# Mutating a nanobody against a DUF1398 family protein

A surface that mixes hydrophobic side chains with hydroxyls, charges and exposed backbone poses a double problem: a binder must cover the nonpolar parts without leaving the polar ones buried and unpartnered. The site considered here, on a DUF1398 family protein from Bacillaceae, is such a surface, assembled from helices, strands and loops. The binder is a nanobody of 126 residues. Every structure and every effect on binding described below is predicted by computation, not measured.

Target sequence: MLDELSQRGINEYEIEVATGQATYKGVYKEFKTDSQVNLVVSDNFNRKKVLAAIANISLPFLAFLQEIAEAGIVSYRVLIQEKKVLYLGARGEEIEEQLKI

Starting nanobody: QVQLVESGGGLVQPGGSLRLSCAASGSIFRRYTHGWYRQAPGKQRELVAHITSSGSTNYADSVKGRFTISRDNAKNTVYLQMNSLKPEDTAVYYCNEERGGPRGEGLVDDDGYGSWGQGTQVTVSS

Here is the predicted structure of the unmutated complex.
């Protein structure tokens, strides 16, 4: 799936966790999806809980969002060429996930 | 464009059973993950069960062994068989056709961002 995005000229995308809204960015274009949910992001950043959600590869997207919202993640960026996900908490907390091909 | 219609909810006594149905239209049904979520008053919407395009299933711990998700690709319908119902299962149940992929990579297609039905109420009370 990430290879398909790269072939379409998309370099990265960002997810707003509370809404599930995605912003896709390429060299010549950017577009944003509609909101899907209205989740409450916890004020309490929980690194251990973020890592547990990342490790559960069977979670569908909305269930994943629920888990990381409860763990205090506001947004994350997927850097397609680097195959990396950067998670951001409300107070600048950061967690990096390296995606496996 | 995708429409999901839930049915099968109702009032049932503890220990009872219900079968929820979710009829989908306007999509290539067999290509997507489908799931059931529920939301009780004052709580966040939580995953109950999902079934992937390949037929793999997953369940929340609170429903394992009691609930079964299934799908019929010929009828574009997802089912949730709920047995041994408890008062804690009382919620509005929502069907979802998920297009996002694990980290949202599938959302790039704008022919229908992950659709929800309007929900069906399940009430478990004596």
């Amino acid at each position: 799936m990430l290879d398909e995005l790269s072939q379409r000229g998309i370099n990265e995308y960002e997810i707003e966790v509370a809404t599930g809204q995605a912003t896709y960015k390429g060299v010549y274009k950017e577009f944003k999806t509609d909101s899907q949910v209205n989740l409450v992001v916890s004020d309490n950043f929980n690194r251990k809980k973020v890592l547990a959600a990342i490790a559960n590869i069977s979670l569908p997207f909305l269930a994943f969002l629920q888990e990381i919202a409860e763990a205090g993640i506001v947004s994350y960026r997927v850097l397609i060429q680097e195959k990396k996900v950067l998670y951001l908490g409300a107070r600048g907390e950061e967690i990096e996930e390296q995606l496996k091909i | 464009q995708v429409q999901l219609v839930e049915s099968g909810g109702g009032l049932v006594q503890p220990g009872g059973s219900l079968r929820l149905s979710c009829a989908a239209s306007g999509s290539i049904f067999r290509r997507y993950t489908h799931g059931w979520y529920r939301q009780a008053p004052g709580k966040q919407r939580e995953l109950v069960a999902h079934i992937t395009s390949s037929g793999s299933t997953n369940y929340a711990d609170s429903v394992k062994g009691r609930f079964t998700i299934s799908r019929d690709n010929a009828k574009n319908t997802v089912y949730l068989q709920m047995n041994s119902l408890k008062p804690e299962d009382t919620a509005v149940y929502y069907c979802n056709e998920e297009r996002g992929g694990p980290r949202g990579e599938g959302l790039v297609d704008d022919d229908g961002y992950g659709s929800w039905g309007q929900g069906t109420q399940v009430t478990v009370s004596s």

Residues are numbered sequentially along each chain, not by an antibody scheme. At the outset, the nanobody's framework and CDR2 lie against the target's stretch from Ser58 to Gln66, while the long CDR3 reaches across to its strands and first helix. Each candidate is made from the incumbent, the best design so far, and compared with it. All mutations are in the nanobody.

## Arg103Trp

With Arg103Trp in CDR3, the candidate underperforms in silico and is discarded. The arginine forms a salt bridge with target Glu97, hydrogen-bonds to Tyr87 and the Ile54 backbone, and lies against Phe64, while its own backbone bonds to Tyr13 and Tyr76. The tryptophan variant cannot be placed reliably; an uncharged, rigid ring probably cannot supply this combination of reach and polar bonding.

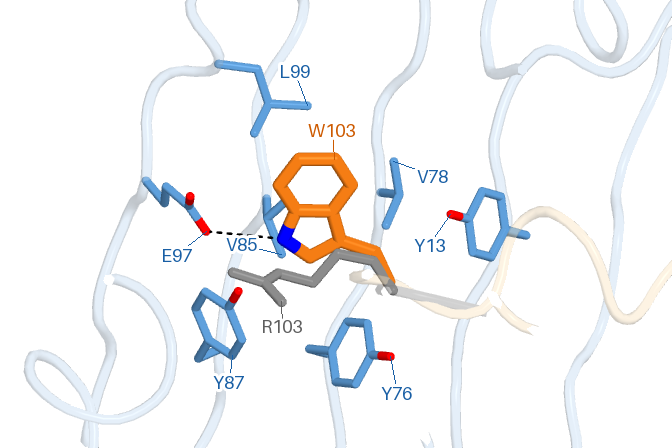
Arg103Trp near target Tyr13, Tyr76, Tyr87 and Glu97, with the old side chain gray, the new one orange and target residues blue. Here and below, any dashes link polar atoms that lie close in one sampled model; the text goes by what most predictions agree on, which may be fewer bonds.

## Val108Ile

Val108Ile, also in CDR3, leaves predicted binding about level, so valine stays. Valine touches target Leu5, Arg8 and Tyr24. The longer isoleucine gives up Arg8 for Ile10 and Phe31 and keeps the backbone hydrogen bond to Tyr24. This largely hydrophobic patch appears to have room for another carbon, though small gains and losses elsewhere accompany the exchange.

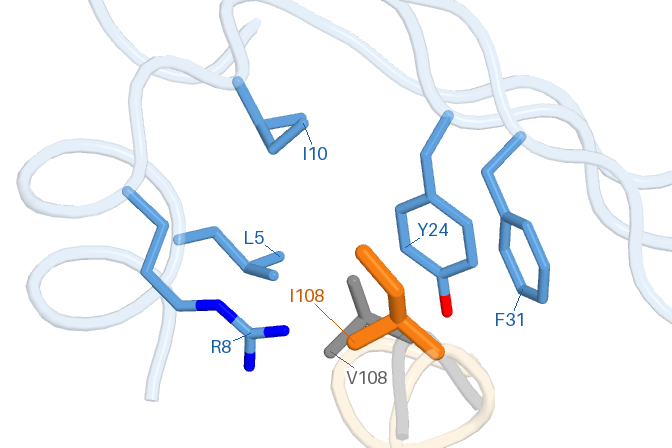
Val108Ile among target Leu5, Arg8, Ile10, Tyr24 and Phe31.

## Leu107Phe

The modelled interface deteriorates with Leu107Phe, and the incumbent stands. This CDR3 leucine fits against target Ala22, Tyr24 and Phe61, with its backbone bonded to Tyr24. No dependable pose emerges for phenylalanine, whose broad, flat ring may suit the space less well despite being hydrophobic too.

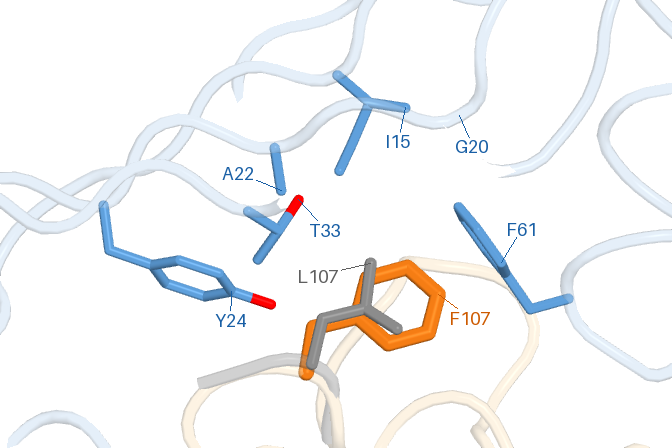
Leu107Phe beside target Ala22, Tyr24 and Phe61.

## Gly100Leu/Gly104Ser

The Gly100Leu/Gly104Ser candidate is expected to be a weaker binder and is dropped. In CDR3, Gly100 only grazes target Phe61, whereas Gly104 bonds through its backbone to Tyr24. Glycine permits tight turns that other residues resist, so either replacement might distort the loop, but the variant's pose is too uncertain to say.

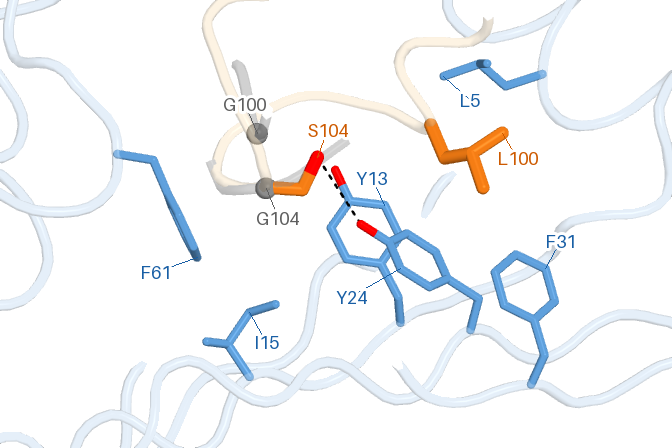
Gly100Leu/Gly104Ser with target Tyr13, Tyr24, Phe31 and Phe61.

## Gly104Arg/Tyr113Phe

Gly104Arg/Tyr113Phe is less likely to bind, by the model, and neither mutation is kept. Tyr113, late in CDR3, rests on target Thr33 and Gln36 and makes a backbone hydrogen bond to the latter. The pair removes its hydroxyl and puts a long cation where Gly104 meets target Tyr24. The resulting pose is unreliable, and the two effects cannot be separated.

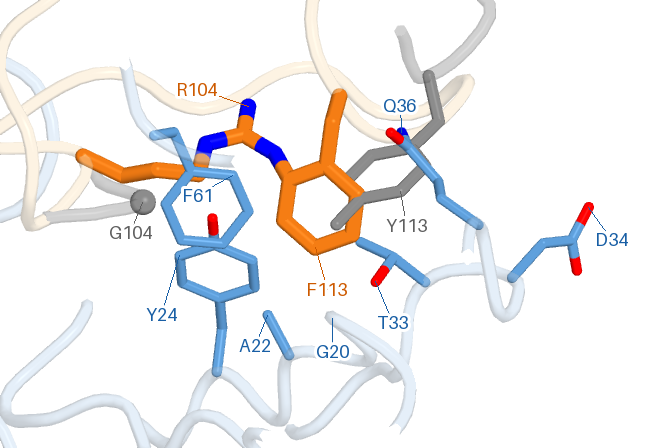
Gly104Arg/Tyr113Phe near target Tyr24, Thr33, Gln36 and Phe61.

## Val108Leu

Val108Leu weakens the modelled interaction, and valine remains. No trustworthy arrangement replaces its contacts with target Leu5, Arg8 and Tyr24. Since the isomeric isoleucine is tolerated, shape is a likelier cause than size: leucine branches one carbon farther from the backbone.

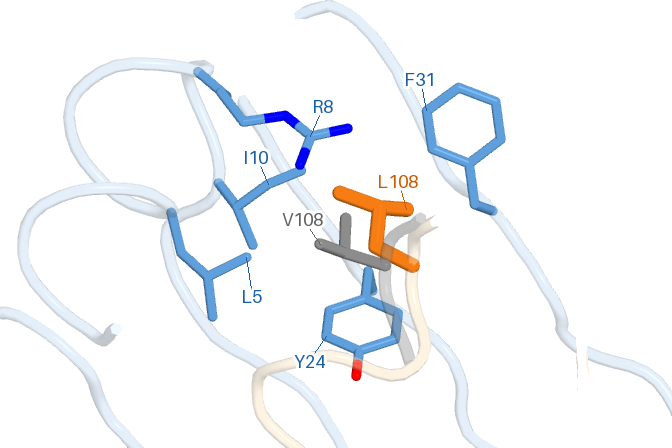
Val108Leu facing target Leu5, Arg8, Ile10, Tyr24 and Phe31.

## Asn58Phe

In CDR2, Asn58Phe makes no appreciable difference in silico and is not adopted. The asparagine hydrogen-bonds to target Ser58; the phenylalanine instead lies across Ser58 and Leu59. On this target loop, nonpolar contact seems roughly to repay the lost bond.

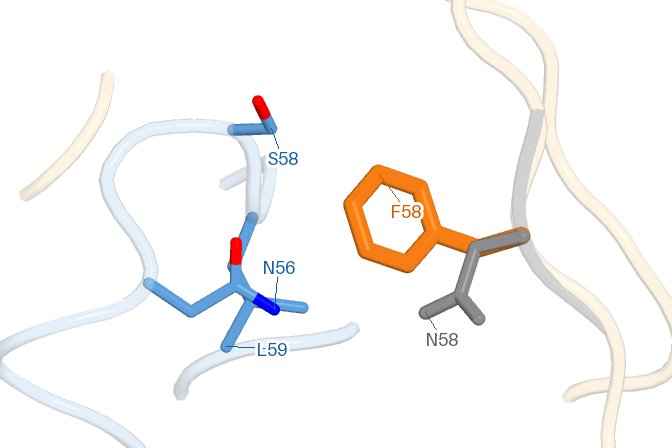
Asn58Phe beside target Asn56, Ser58 and Leu59, with the old binder laid onto the new pose.

## Asp109Ser/Gly112Ala

Combining Asp109Ser/Gly112Ala in CDR3 gives a candidate that underperforms in silico and is set aside. Asp109 forms a salt bridge with target Arg8, while Gly112 has no persistent partner. The model cannot settle on a pose for the variant. Losing the charge pair is a plausible cause, but alanine could also restrict the loop.

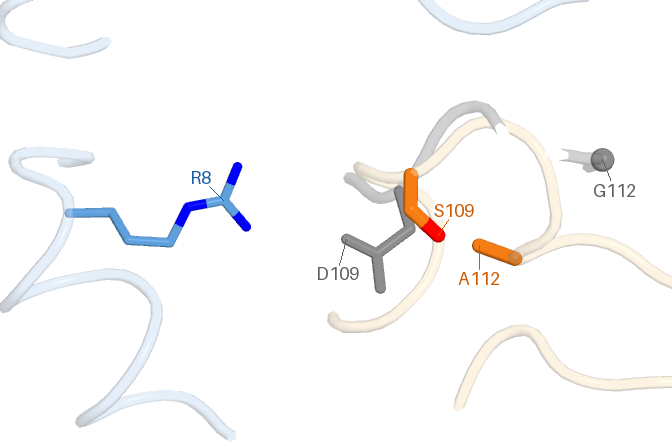
Asp109Ser/Gly112Ala with target Arg8.

## His50Ser

With His50Ser in CDR2, the modelled interface improves greatly, and this candidate becomes the incumbent. Histidine touches target Pro60 and hydrogen-bonds to the Ser58 backbone; serine keeps only the Pro60 contact. Around it, however, nanobody Thr52 meets target Ser58, nanobody Asn58 bonds to target Asn56, and nanobody Tyr113 reaches target Val37, although nanobody Glu105 loses side-chain contact with target Tyr13. Removing the ring probably lets the neighbouring residues seat more closely, which would outweigh the bond surrendered.

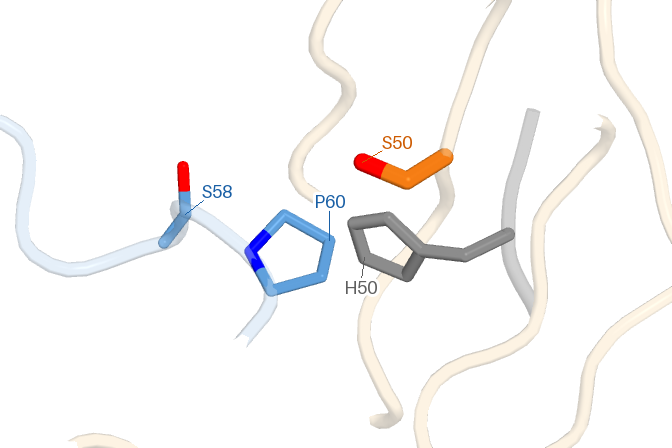
His50Ser next to target Ser58 and Pro60.

## Asn58His/Gly104Glu

Asn58His/Gly104Glu is expected to be a much weaker binder and is rejected. Nanobody Asn58 now hydrogen-bonds to target Asn56 and Ser58, and Gly104 still bonds to target Tyr24. No convincing complex is obtained. Histidine may disrupt the CDR2 bonds, or glutamate may crowd CDR3; every setback involving Gly104 includes a second mutation, so its role remains unproven.

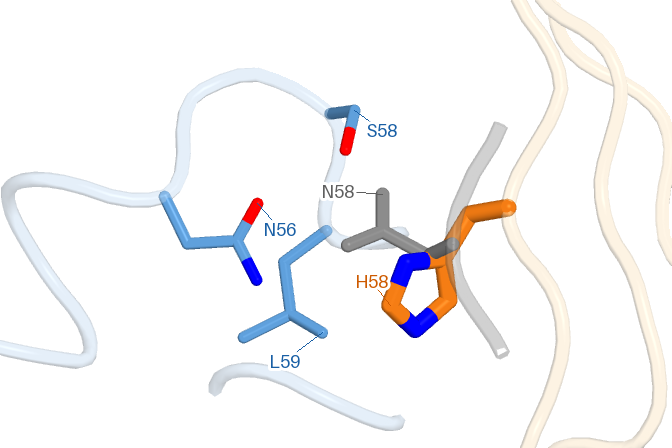
Asn58His beside target Asn56, Ser58 and Leu59.

## Glu98Asp

Glu98Asp, near the start of CDR3, outperforms the incumbent in silico and is carried forward alongside Ser50. Both acids touch target Pro60 and hydrogen-bond to the backbone of Phe61, where a helix begins. The shorter aspartate loses glutamate's packing against Phe61, while nanobody Glu105 regains its contact with target Tyr13. A carboxylate suits the free amide groups at a helix's start, and aspartate may present it with less flexibility to give up.

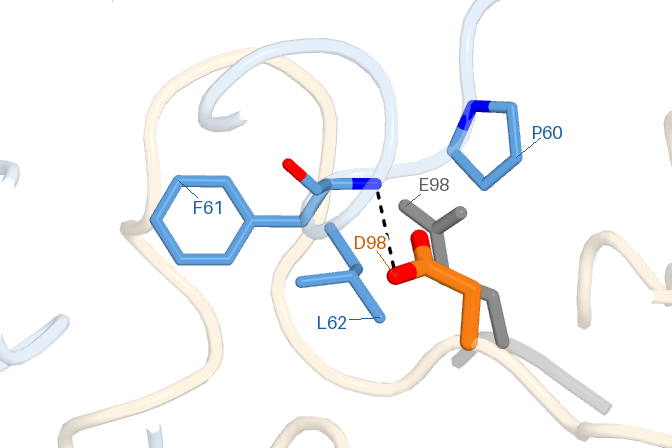
Glu98Asp against target Pro60, Phe61 and Leu62.

## Arg103Asn

The modelled interaction becomes far weaker with Arg103Asn, so arginine is retained. The variant has no credible pose. Asparagine is polar but short and neutral, and presumably cannot span target Phe64 and Tyr87 or pair with Glu97. Together with the tryptophan result, this suggests that neither bulk nor polarity alone suffices.

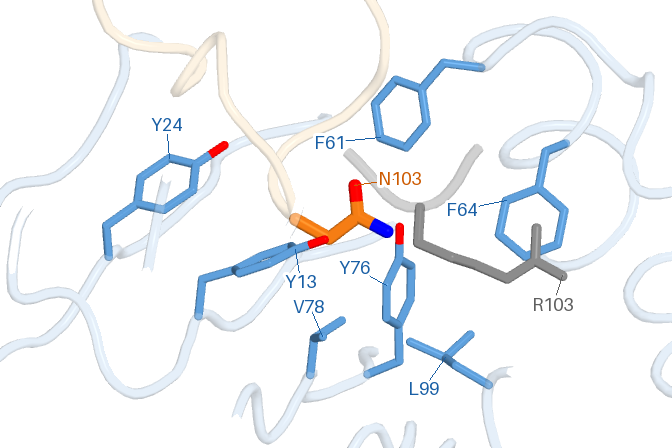
Asn103 of the Arg103Asn variant, laid onto the earlier design's pose, near target Tyr13, Phe64 and Tyr76.

## Asn58Ser/Gly106Ser

By the model, Asn58Ser/Gly106Ser is much less likely to bind, and it goes no further. The serine in CDR2 keeps the hydrogen bond to target Asn56 but loses that to target Ser58, whose backbone bonds to nanobody Ser50 instead. In CDR3, position 106 only brushes target Tyr24 before and after, and Tyr113 slips off target Gly20. These modest shifts do not explain so large a decline or identify the mutation responsible.

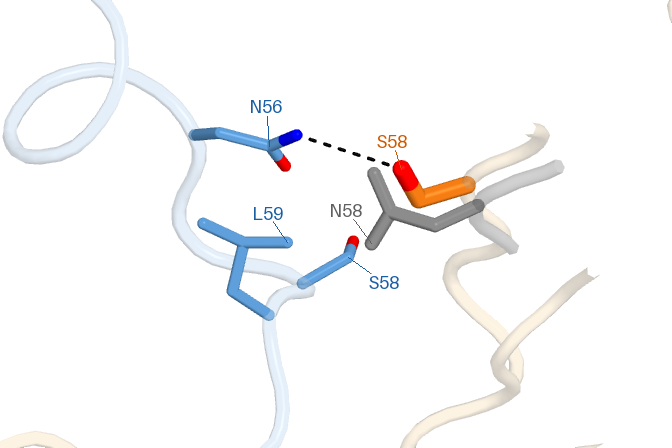
Asn58Ser with target Asn56, Ser58 and Leu59.

## Leu107Phe with Ser50 and Asp98

On the current incumbent, Leu107Phe again underperforms in silico, and leucine stays. This time a pose is available: the ring keeps target Tyr24 and Phe61 but exchanges Ala22 for Gln36, and nanobody Tyr113 loses both its contact and its hydrogen bond with target Gly20. The larger side chain seems to unsettle a neighbour, a cost that its own contacts would conceal.

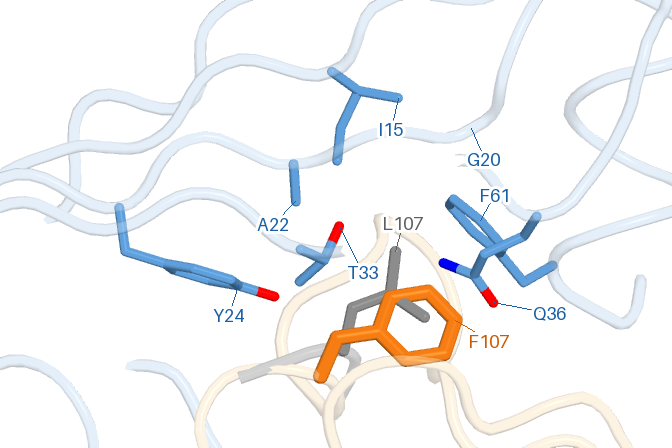
Leu107Phe among target Gly20, Ala22, Tyr24, Gln36 and Phe61.

## Asp98Asn

The modelled interface deteriorates sharply with Asp98Asn, which is discarded. Aspartate's contact with target Pro60 and its hydrogen bond to the Phe61 backbone give way to a glancing touch on Phe61. As the two side chains are nearly the same size, the comparison points to the negative charge and its accepting oxygens as what the helix end favors.

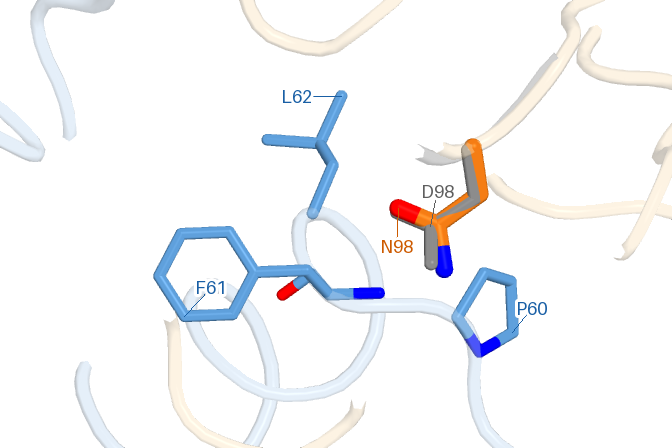
Asp98Asn near target Pro60, Phe61 and Leu62.

## Val108Met

Val108Met is expected to bind about as well as the incumbent and does not replace it. Methionine retains target Arg8 and Tyr24, leaves Leu5, and reaches Ile10 and Phe31. Branching near the backbone is therefore apparently dispensable; a flexible chain may adapt where leucine's forked end cannot.

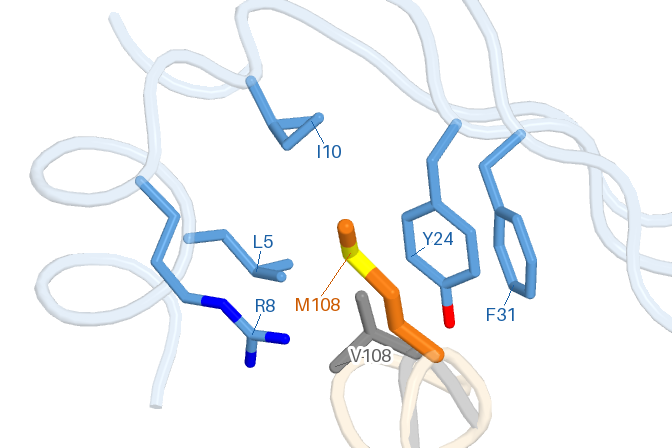
Val108Met among target Leu5, Arg8, Ile10, Tyr24 and Phe31.

## Asp98Gly

Asp98Gly makes the modelled interaction much weaker, and aspartate is kept. Glycine has no side chain to meet target Pro60 or bond to the Phe61 backbone, and the variant's placement is uncertain. Added loop flexibility may contribute, but the result agrees with asparagine in suggesting a need for the carboxylate.

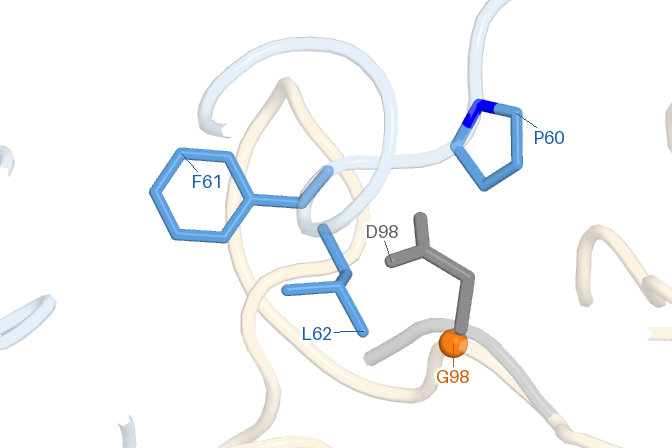
The Asp98Gly variant laid onto the earlier design's pose, beside target Pro60, Phe61 and Leu62.

## Arg103Ser/Tyr113Asn

The Arg103Ser/Tyr113Asn candidate underperforms badly in silico and is dropped. It removes the arginine that pairs with target Glu97, together with a ring that now covers target Gly20, Gln36, Val37 and Phe61. No reliable pose results. The other Arg103 substitutions suggest that serine alone could account for this, so little can be concluded about Asn113.

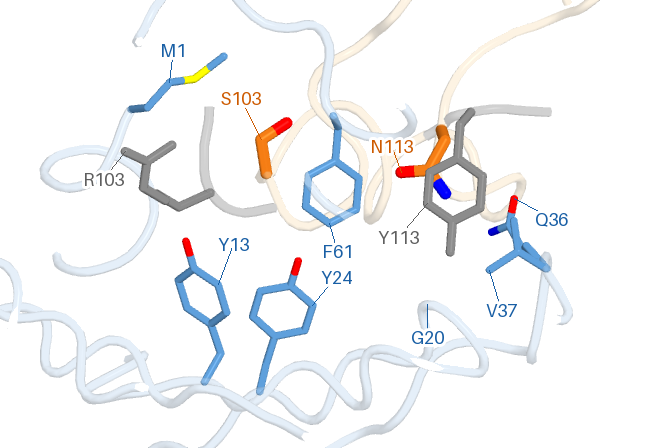
The Arg103Ser/Tyr113Asn variant laid onto the earlier design's pose, with target Tyr13, Gly20, Gln36, Val37 and Phe61.

## Val108Ile/Tyr113Phe

Val108Ile/Tyr113Phe is expected to be a stronger binder and becomes the incumbent. Isoleucine adds target Ile10 and Phe31 while keeping Leu5, Arg8 and Tyr24. Phenylalanine forfeits tyrosine's hydrogen bond to the target Gly20 backbone but preserves its packing and extends it to Leu62 and Leu65. Nanobody Asp111 also arrives at target Thr33 and Gln36, though close to the like charge of Asp34.

Fuller hydrophobic contact is a reasonable explanation. Isoleucine alone is neutral in the starting design and phenylalanine is never tested alone, so neither can take the credit.

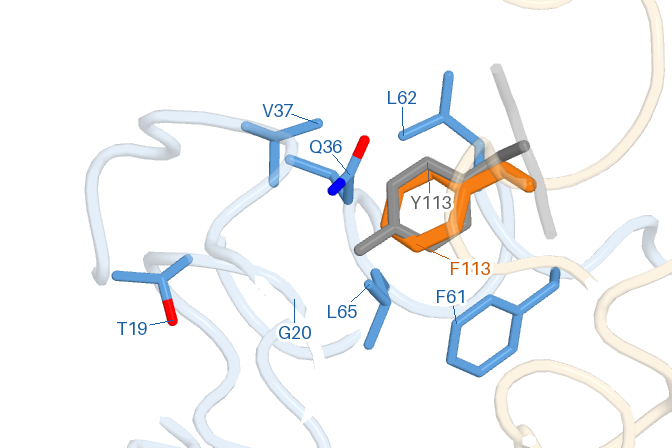
Tyr113Phe with target Gly20, Gln36, Val37, Phe61, Leu62 and Leu65.

## The resulting design

The best design carries His50Ser/Glu98Asp/Val108Ile/Tyr113Phe. It far outperforms the starting nanobody in silico, and its interface is predicted with confidence.

Final sequence: QVQLVESGGGLVQPGGSLRLSCAASGSIFRRYTHGWYRQAPGKQRELVASITSSGSTNYADSVKGRFTISRDNAKNTVYLQMNSLKPEDTAVYYCNEDRGGPRGEGLIDDDGFGSWGQGTQVTVSS

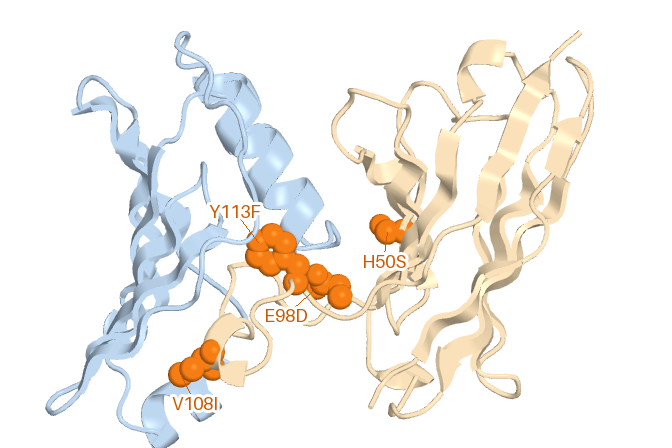
The whole final complex, with the target pale blue, the binder pale orange and the side chains that differ from the start as orange spheres.

## What the target asks of a binder

The predictions favor two charged anchors in CDR3: an arginine at 103, reaching target Tyr87 and Glu97, and an acid at 98, preferably aspartate, bonded to the target's Phe61 backbone. Every neutral replacement tried at either position lowers predicted binding. In CDR2, they favor a small serine over histidine at 50, beside target Pro60, apparently making room for nanobody Thr52 and Asn58 to engage the target's loop.

The nonpolar contacts call for fitted shapes. The model prefers leucine to phenylalanine at nanobody position 107, against target Ala22, Tyr24 and Phe61. It accepts valine, isoleucine or methionine at 108, but not leucine in the one background tested, and its best design pairs Ile108 with Phe113, whose ring reaches the target's Phe61–Leu65 helix. Framework Tyr37, Leu47 and Trp116 also contact this region, though their importance is untested.

The predictions argue most clearly against neutralizing the anchors or restoring bulk at position 50. More tentatively, since the evidence comes only from paired mutations, they favor keeping the CDR3 glycines and the salt bridge from nanobody Asp109 to target Arg8.